A phenylalanine in a loop is the landmark of this site on a YueH family protein from an unclassified Brevibacillus. Two helices of a 66-residue minibinder gather around its ring.

Target: MSLKVKKVMLGQVAQHPYNVYIQRVNEEKADIVSIPLLEWSTIIPDDEGSGSLQEIEALHERIRISLERPLFFRDADMLTEKILRWVTHHDD

Starting binder: MNEREMSPKGKALVAKVRKAKTVEEVMAVVAENEKAIDKIDFKSLEEYMFANKLVQEIMRELAKQQ

The two are predicted to dock like this:
């Protein structure tokens, strides 16, 4: 099991970086992504979004929609892009 | 937190949103604010999240009228 911590800044909140935690759970073949300050988390199985472009877009959409609960639309979209890059490129 | 406790910049965003007549207009106000040179900058994450919740409540009320 490994844990990565990424620091993110919201452009609309000055000087408030927050941590995004990415936990690899090998037994489940998945990553758990969590952001405690936003009270948000999700699990991304290895095979989700691994097939067609449509599957990749569906994964992006479900994460973006869940992030729209705590975040304004553009911030949610931008953070979704970053999360998916971090999950697919574990050495970032 | 309540609307009266918001910073002047946060209050300005909510005031613009309250002038909107449709959900589409609210989304346009938020999108324009994110791109503006005089972008409204929240003083804290707490204010940011409160503003977002309030905007979502406004959109829900407008959707009922449509």
């Amino acid at each position: 099991m490994s844990l990565k911590v990424k620091k993110v800044m919201l452009g609309q909140v000055a000087q408030h970086p927050y941590n995004v935690y990415i936990q690899r759970v090998n037994e489940e073949k998945a990553d758990i992504v969590s952001i405690p300050l936003l009270e948000w988390s999700t699990i991304i199985p290895d095979d989700e979004g691994s097939g067609s472009l449509q599957e990749i877009e569906a994964l992006h959409e479900r994460i973006r929609i869940s992030l729209e609960r705590p975040l304004f639309f553009r911030d949610a979209d931008m953070l979704t892009e970053k999360i998916l890059r971090w999950v697919t490129h574990h050495d970032d | 937190m309540n609307e009266r406790e918001m910073s002047p910049k946060g209050k300005a965003l909510v005031a613009k949103v309250r002038k909107a007549k449709t959900v589409e207009e609210v989304m346009a106000v938020v999108a324009e604010n994110e791109k503006a040179i005089d972008k409204i900058d929240f003083k804290s994450l707490e204010e940011y999240m409160f503003a977002n919740k309030l905007v979502q409540e406004i959109m829900r009320e407008l959707a009922k009228q449509q």

That phenylalanine is target F72. Nearby, the target offers a second loop at L10–A14, the nonpolar pair L37 and L38, and the charges of E68, R74 and D75. All mutations are in the binder. Structures and outcomes alike are computed, so each verdict comes from a prediction and not from an experiment.

## Mutant 1: D41I/S44L/M49L

Binder D41 hydrogen-bonds to the backbone of target A14, S44 grazes target V13 and H16, and M49 rests on target L38. The mutant is predicted to impair binding severely. No reliable pose emerges to show which mutation is responsible.

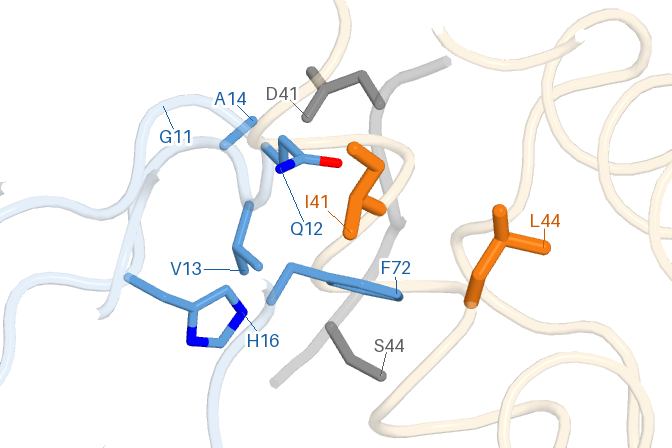
D41I/S44L overlaid on the earlier pose near target V13, A14 and H16, with old side chains gray, new ones orange and target residues blue. In every panel, a dashed line is a polar contact in that particular model; the text counts only contacts that most of the models share.

## Mutant 2: E34I/F42E/N52L

Binder E34 touches target R74, F42 meets target Q12 and F72, and N52 hydrogen-bonds to the target backbone at R69 and P70. Predicted binding is greatly impaired, and the pose is uncertain. One possible cause is that leucine cannot make asparagine's side-chain hydrogen bonds.

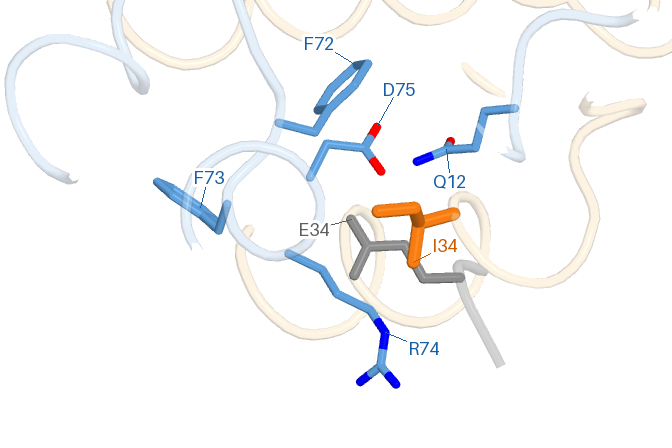
E34I overlaid on the earlier pose near target R74 and D75.

## Mutant 3: D41V/Q56R

Both original residues hydrogen-bond to the target backbone, D41 at A14 and Q56 at E68 and R69. The pair is predicted to improve binding and becomes the running best.

V41 lies against target V13 and A14. R56 bonds to the backbone of target E68 and L71 and leans on E68 and F73, while binder E34 gains a hydrogen bond to target Q12. Nonpolar packing and a positive charge near E68 may both help, but neither mutation is tested alone.

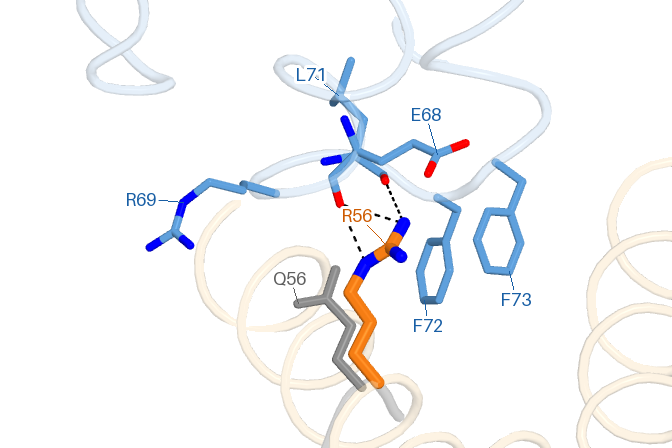
Q56R beside target E68, L71 and F73.

## Mutant 4: K19A/F42A/V55I

Binder K19 has no lasting target contact. F42 shares a backbone hydrogen bond with target Q12 and touches Q12 and F72, and V55 also meets F72. A large improvement in binding is predicted, making this the running best, with D41V/Q56R retained.

The pose shifts. A42 touches target V13, I55 stays on F72, and A19 remains out of contact. Binder N33 and E34 lose hydrogen bonds to target Q12, but E34 moves clear of the like charge on target D75 and forms a salt bridge with R74. Binder I37 and D38 gain contacts with target F72 and G11, respectively. Removing the bulky ring may let the helices settle better, though the three mutations' effects cannot be separated.

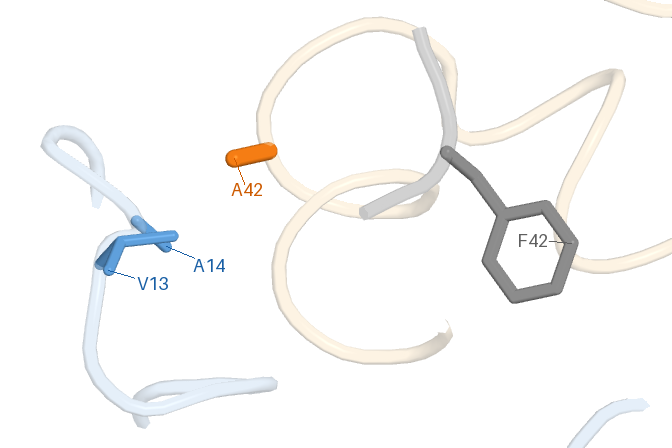
F42A near target V13 and A14, with the old binder overlaid on the new pose.

## Mutant 5: L45I/N52H

Binder L45 nestles against target Y18, L37 and L38, while N52 now bonds to the backbone of target E68, R69 and L71. These mutations are predicted to impair binding sharply. H52 keeps those bonds, but I45 loses target L38, and binder M27, A51 and R56 lose packing contacts. The altered shapes may loosen the wider fit.

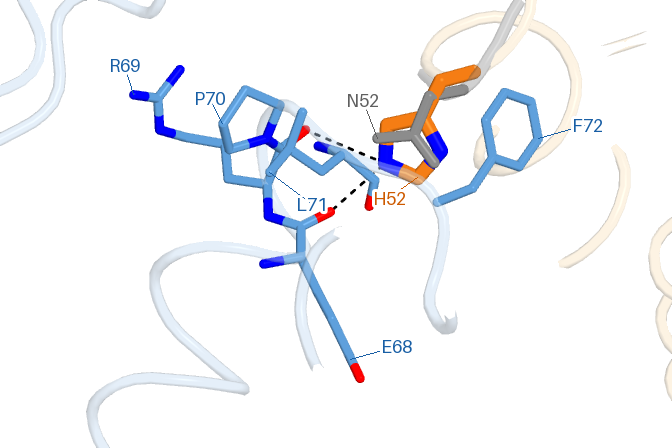
N52H beside target residues E68 through F72.

## Mutant 6: L13G/L45Q

Binder L13 only brushes target F72, whereas L45 covers target Y18, L37 and L38. Modelled binding is heavily impaired, with no dependable pose. Glutamine probably suits that nonpolar patch poorly, and glycine may destabilize the first helix.

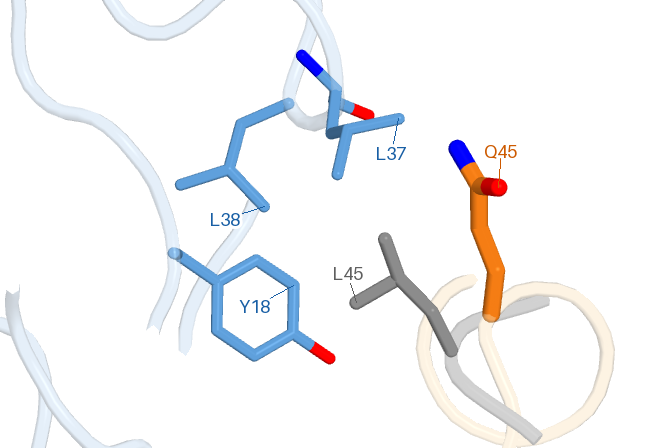
L45Q overlaid on the earlier pose near target Y18, L37 and L38.

## Mutant 7: I37V/Y48E

Binder I37 touches target F72. Y48 lies on target L71 and F72 and hydrogen-bonds to D75 and the F72 backbone. The prediction is strongly impaired binding. The new contacts are uncertain, but glutamate removes the ring and could repel D75.

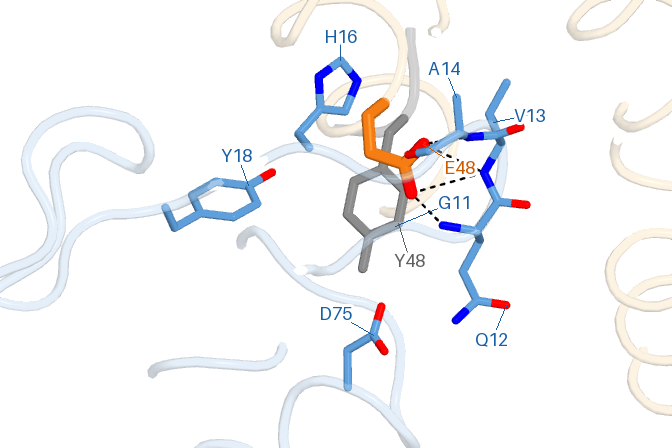
Y48E with target Q12, V13, Y18 and D75.

## Mutant 8: D38I/L45F

Binder D38 touches target G11 and bonds to the Q12 backbone, and L45 occupies the patch around target Y18. Binding is predicted to be much impaired, and no clear pose results. Isoleucine may forfeit the hydrogen bond, while phenylalanine may crowd the patch.

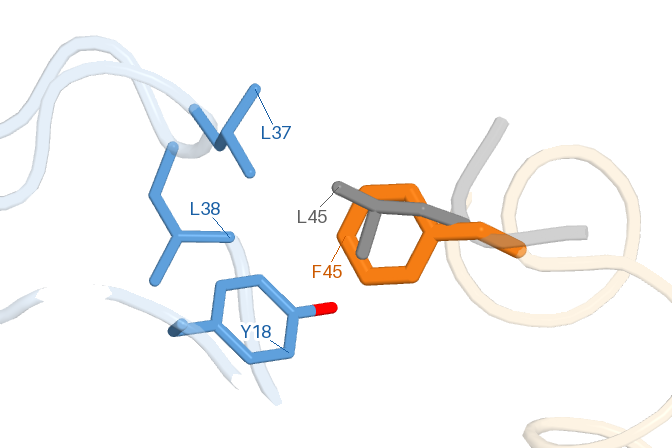
L45F with target Y18, L37 and L38.

## Mutant 9: K39R/Y48R/R56I

Binder K39 skims target V13, Y48 links target F72 and D75, and R56 forms a salt bridge with target E68 in the running best. The combination greatly impairs predicted binding. Its placement is unresolved, but losing both the ring and the salt bridge is a plausible cause.

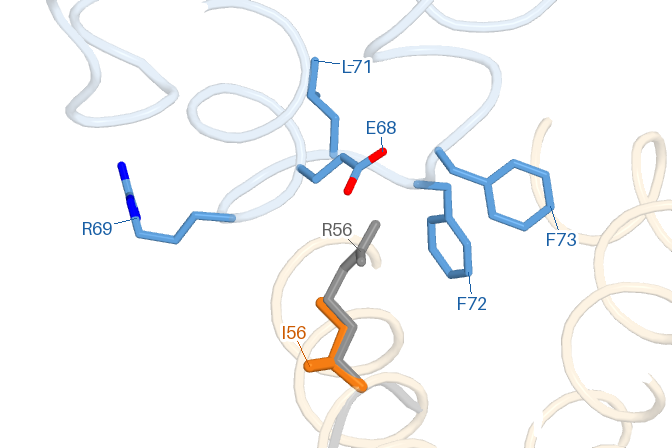
R56I overlaid on the earlier pose near target E68 and L71.

## Mutant 10: A31M/N52S

Binder A31 makes no persistent target contact, while N52 bonds to the backbone of target E68, R69 and L71. A steep impairment of binding is predicted. M31 still lacks a steady contact, and S52 keeps only the L71 bond and F72 packing. Serine is probably too short to span this backbone, although an indirect effect of M31 remains possible.

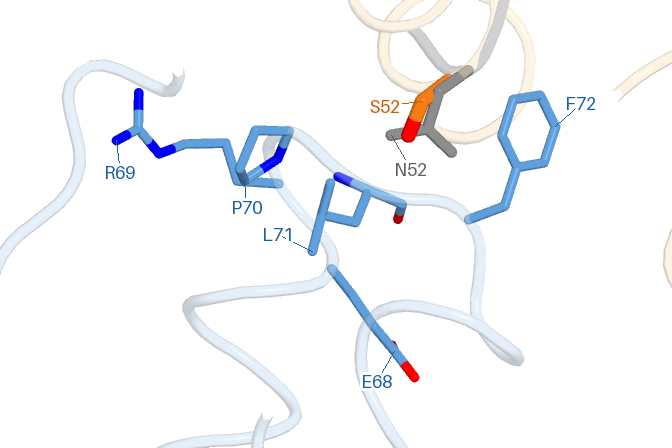
N52S beside target E68, R69, L71 and F72.

## Mutant 11: L13R/D38I/R56E

Binder L13 lightly touches target F72, D38 bonds to target Q12, and R56 pairs with target E68. This mutant is predicted to impair binding severely and cannot be placed reliably. Reversing the charge at 56 could turn attraction to E68 into repulsion.

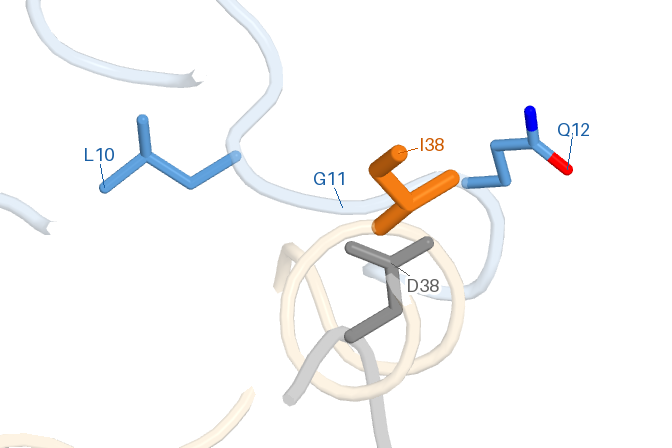
D38I overlaid on the earlier pose near target L10, G11 and Q12.

## Mutant 12: E34K/Y48F

Binder E34 pairs with target R74, and Y48 hydrogen-bonds to target F72 and D75. Computed binding is sharply impaired, leaving the pose in doubt. Lysine may repel R74, and phenylalanine lacks tyrosine's hydroxyl, so either mutation could account for the result.

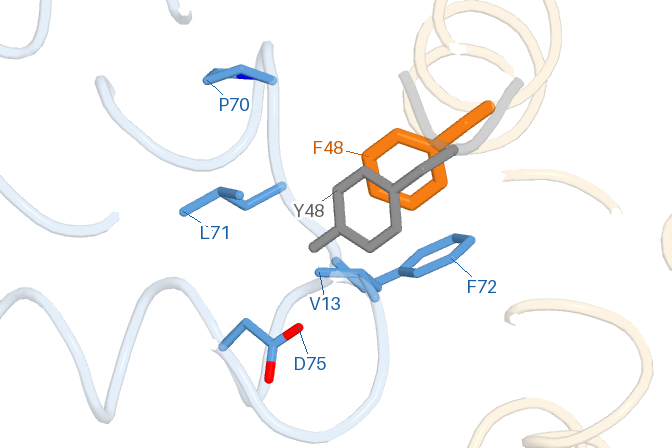
Y48F with target L71, F72 and D75.

## Mutant 13: A31Y/V41I/Y48E

Binder A31 has no regular target partner, V41 now touches target L10, and Y48 engages target L71, F72 and D75. Together the mutations are predicted to impair binding greatly. No trustworthy pose is found, but suspicion falls on Y48E, which mutant 7 shares.

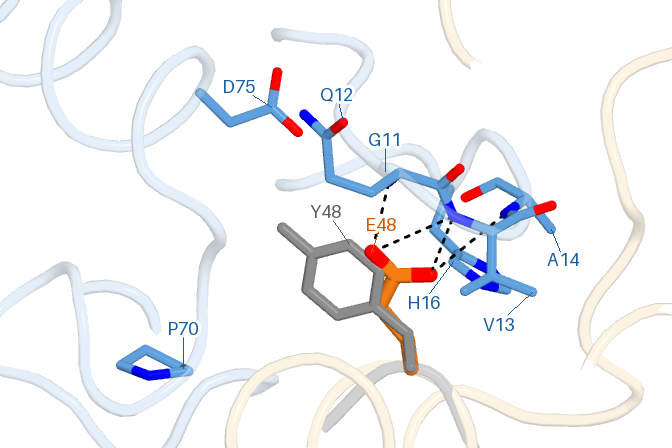
Y48E with target V13, H16, P70 and D75.

## Mutant 14: L45K/Y48D

Binder L45 covers the patch around target Y18, and Y48 covers target L71 and F72. Here predicted binding is heavily impaired, without a settled pose. Burying charges against these nonpolar surfaces is likely to be costly.

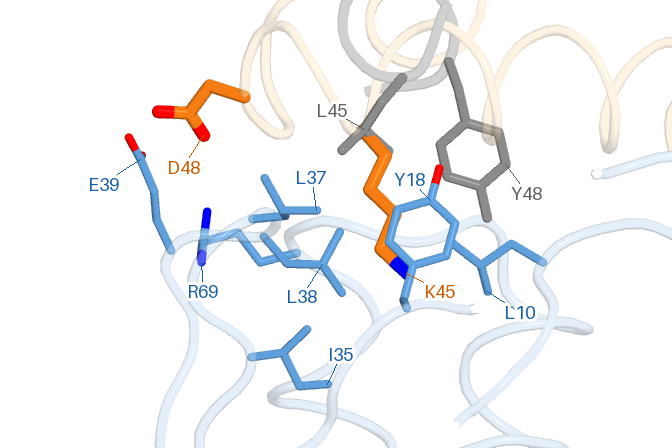
L45K/Y48D overlaid on the earlier pose near target Y18, L37 and L38.

## Mutant 15: I37M/V41K/Y48L

Binder I37 and Y48 both contact target F72, while V41 meets target L10. The mutations are predicted to impair binding strongly. The arrangement is uncertain, but leucine cannot reproduce tyrosine's hydrogen bonds, and lysine may sit poorly against L10.

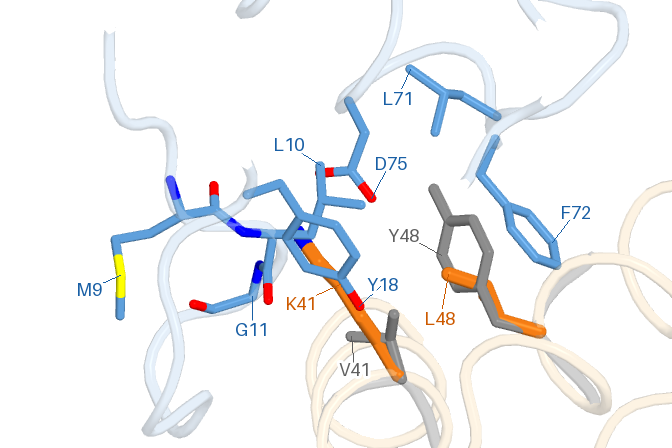
V41K/Y48L overlaid on the earlier pose near target L10, F72 and D75.

## Mutant 16: D38S/L45F/R56I

Binder D38 bonds to target Q12, L45 fills the patch by target Y18, and R56 holds target E68 and L71. Modelling predicts a large impairment of binding and gives no firm pose. Crowding at 45 and lost polar contacts at 56 may both contribute.

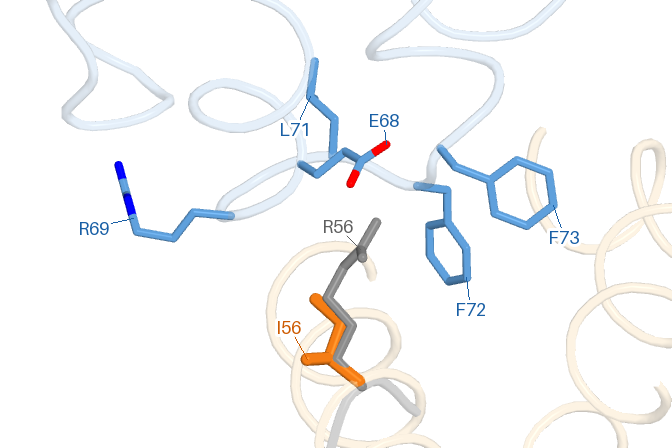
R56I overlaid on the earlier pose near target E68, L71 and F73.

## Mutant 17: I37D/M49F/N52Y

Binder I37 rests on target F72, M49 on target L38, and N52 along the target backbone just before F72. Binding is again predicted to be severely impaired. The contacts are unresolved, though a charge beside F72 and two added rings could disrupt the packing.

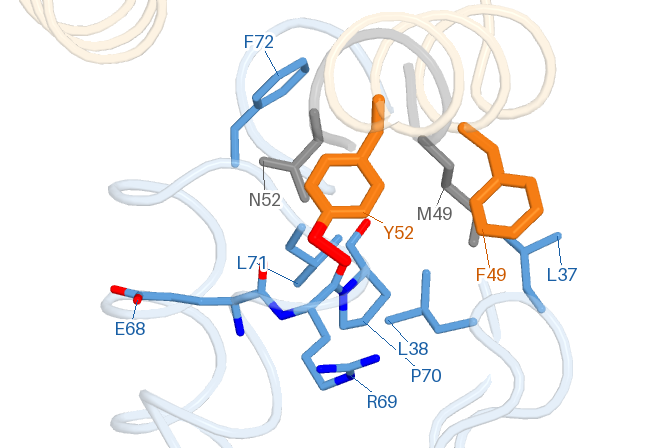
M49F/N52Y with target L38, R69, L71 and F72.

## Mutant 18: A42V/Y48W/N52W

Binder A42 touches target V13, while Y48 and N52 grip the target's F72 loop. This set greatly impairs computed binding and yields no convincing pose. All three side chains grow, perhaps beyond the space available.

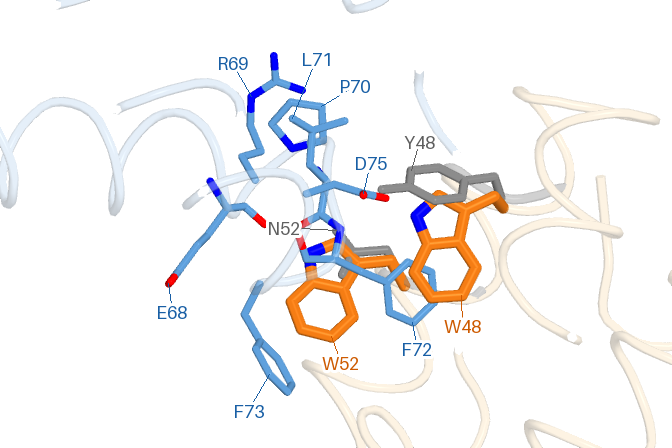
Y48W/N52W overlaid on the earlier pose near target L71, F72 and D75.

## Mutant 19: I37W/M49F/R56H

Binder I37 contacts target F72, M49 contacts target L38, and R56 pairs with target E68. The predicted outcome is sharply impaired binding, with the pose undetermined. The larger rings may clash, and histidine, shorter and mostly neutral, is unlikely to replace arginine's salt bridge.

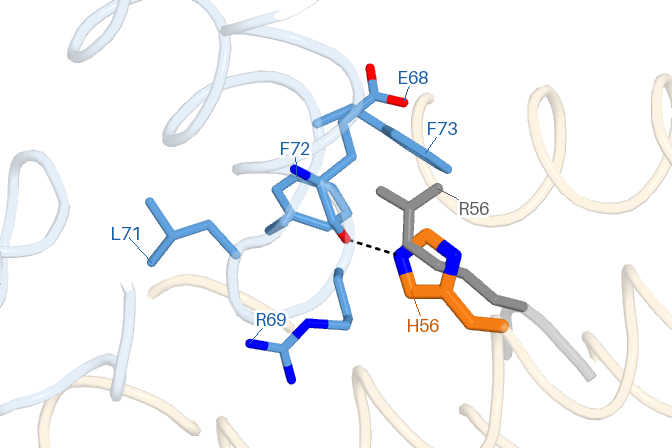
R56H with target E68, L71 and F73.

## What this target wants

The best design overall is mutant 4, which carries K19A/D41V/F42A/V55I/Q56R and is predicted to bind far better than the start.

Final binder: MNEREMSPKGKALVAKVRAAKTVEEVMAVVAENEKAIDKIVAKSLEEYMFANKLIREIMRELAKQQ

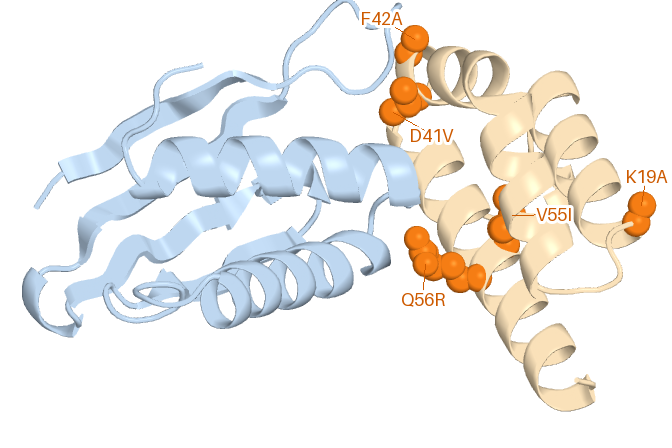
The final complex, with the target pale blue, the binder pale orange and side chains that differ from the start as orange spheres.

The predictions favor a nonpolar cradle for target F72, built from binder V30, I37, A51 and I55, with M27 against target F73. They also favor tyrosine at 48 and asparagine at 52, which combine packing with hydrogen bonds to that loop. Every mutant replacing either fares much worse, although each carries other mutations too.

Around this core, the favored design pairs glutamate at 34 with target R74 and arginine at 56 with target E68. Leucine at 45 and methionine at 49 cover the patch formed by target Y18, L37 and L38. Along the target's L10–A14 loop, aspartate at 38 supplies a hydrogen bond, while compact nonpolar residues at 41 and 42 supply packing.

The predictions argue against reversing the paired charges, placing polar or charged groups on the nonpolar patches, and adding bulky rings at 37, 45, 49 or 52. Even conservative swaps at 45, 48 and 52 call for caution, since the modelled fit appears to depend on shape as well as chemistry.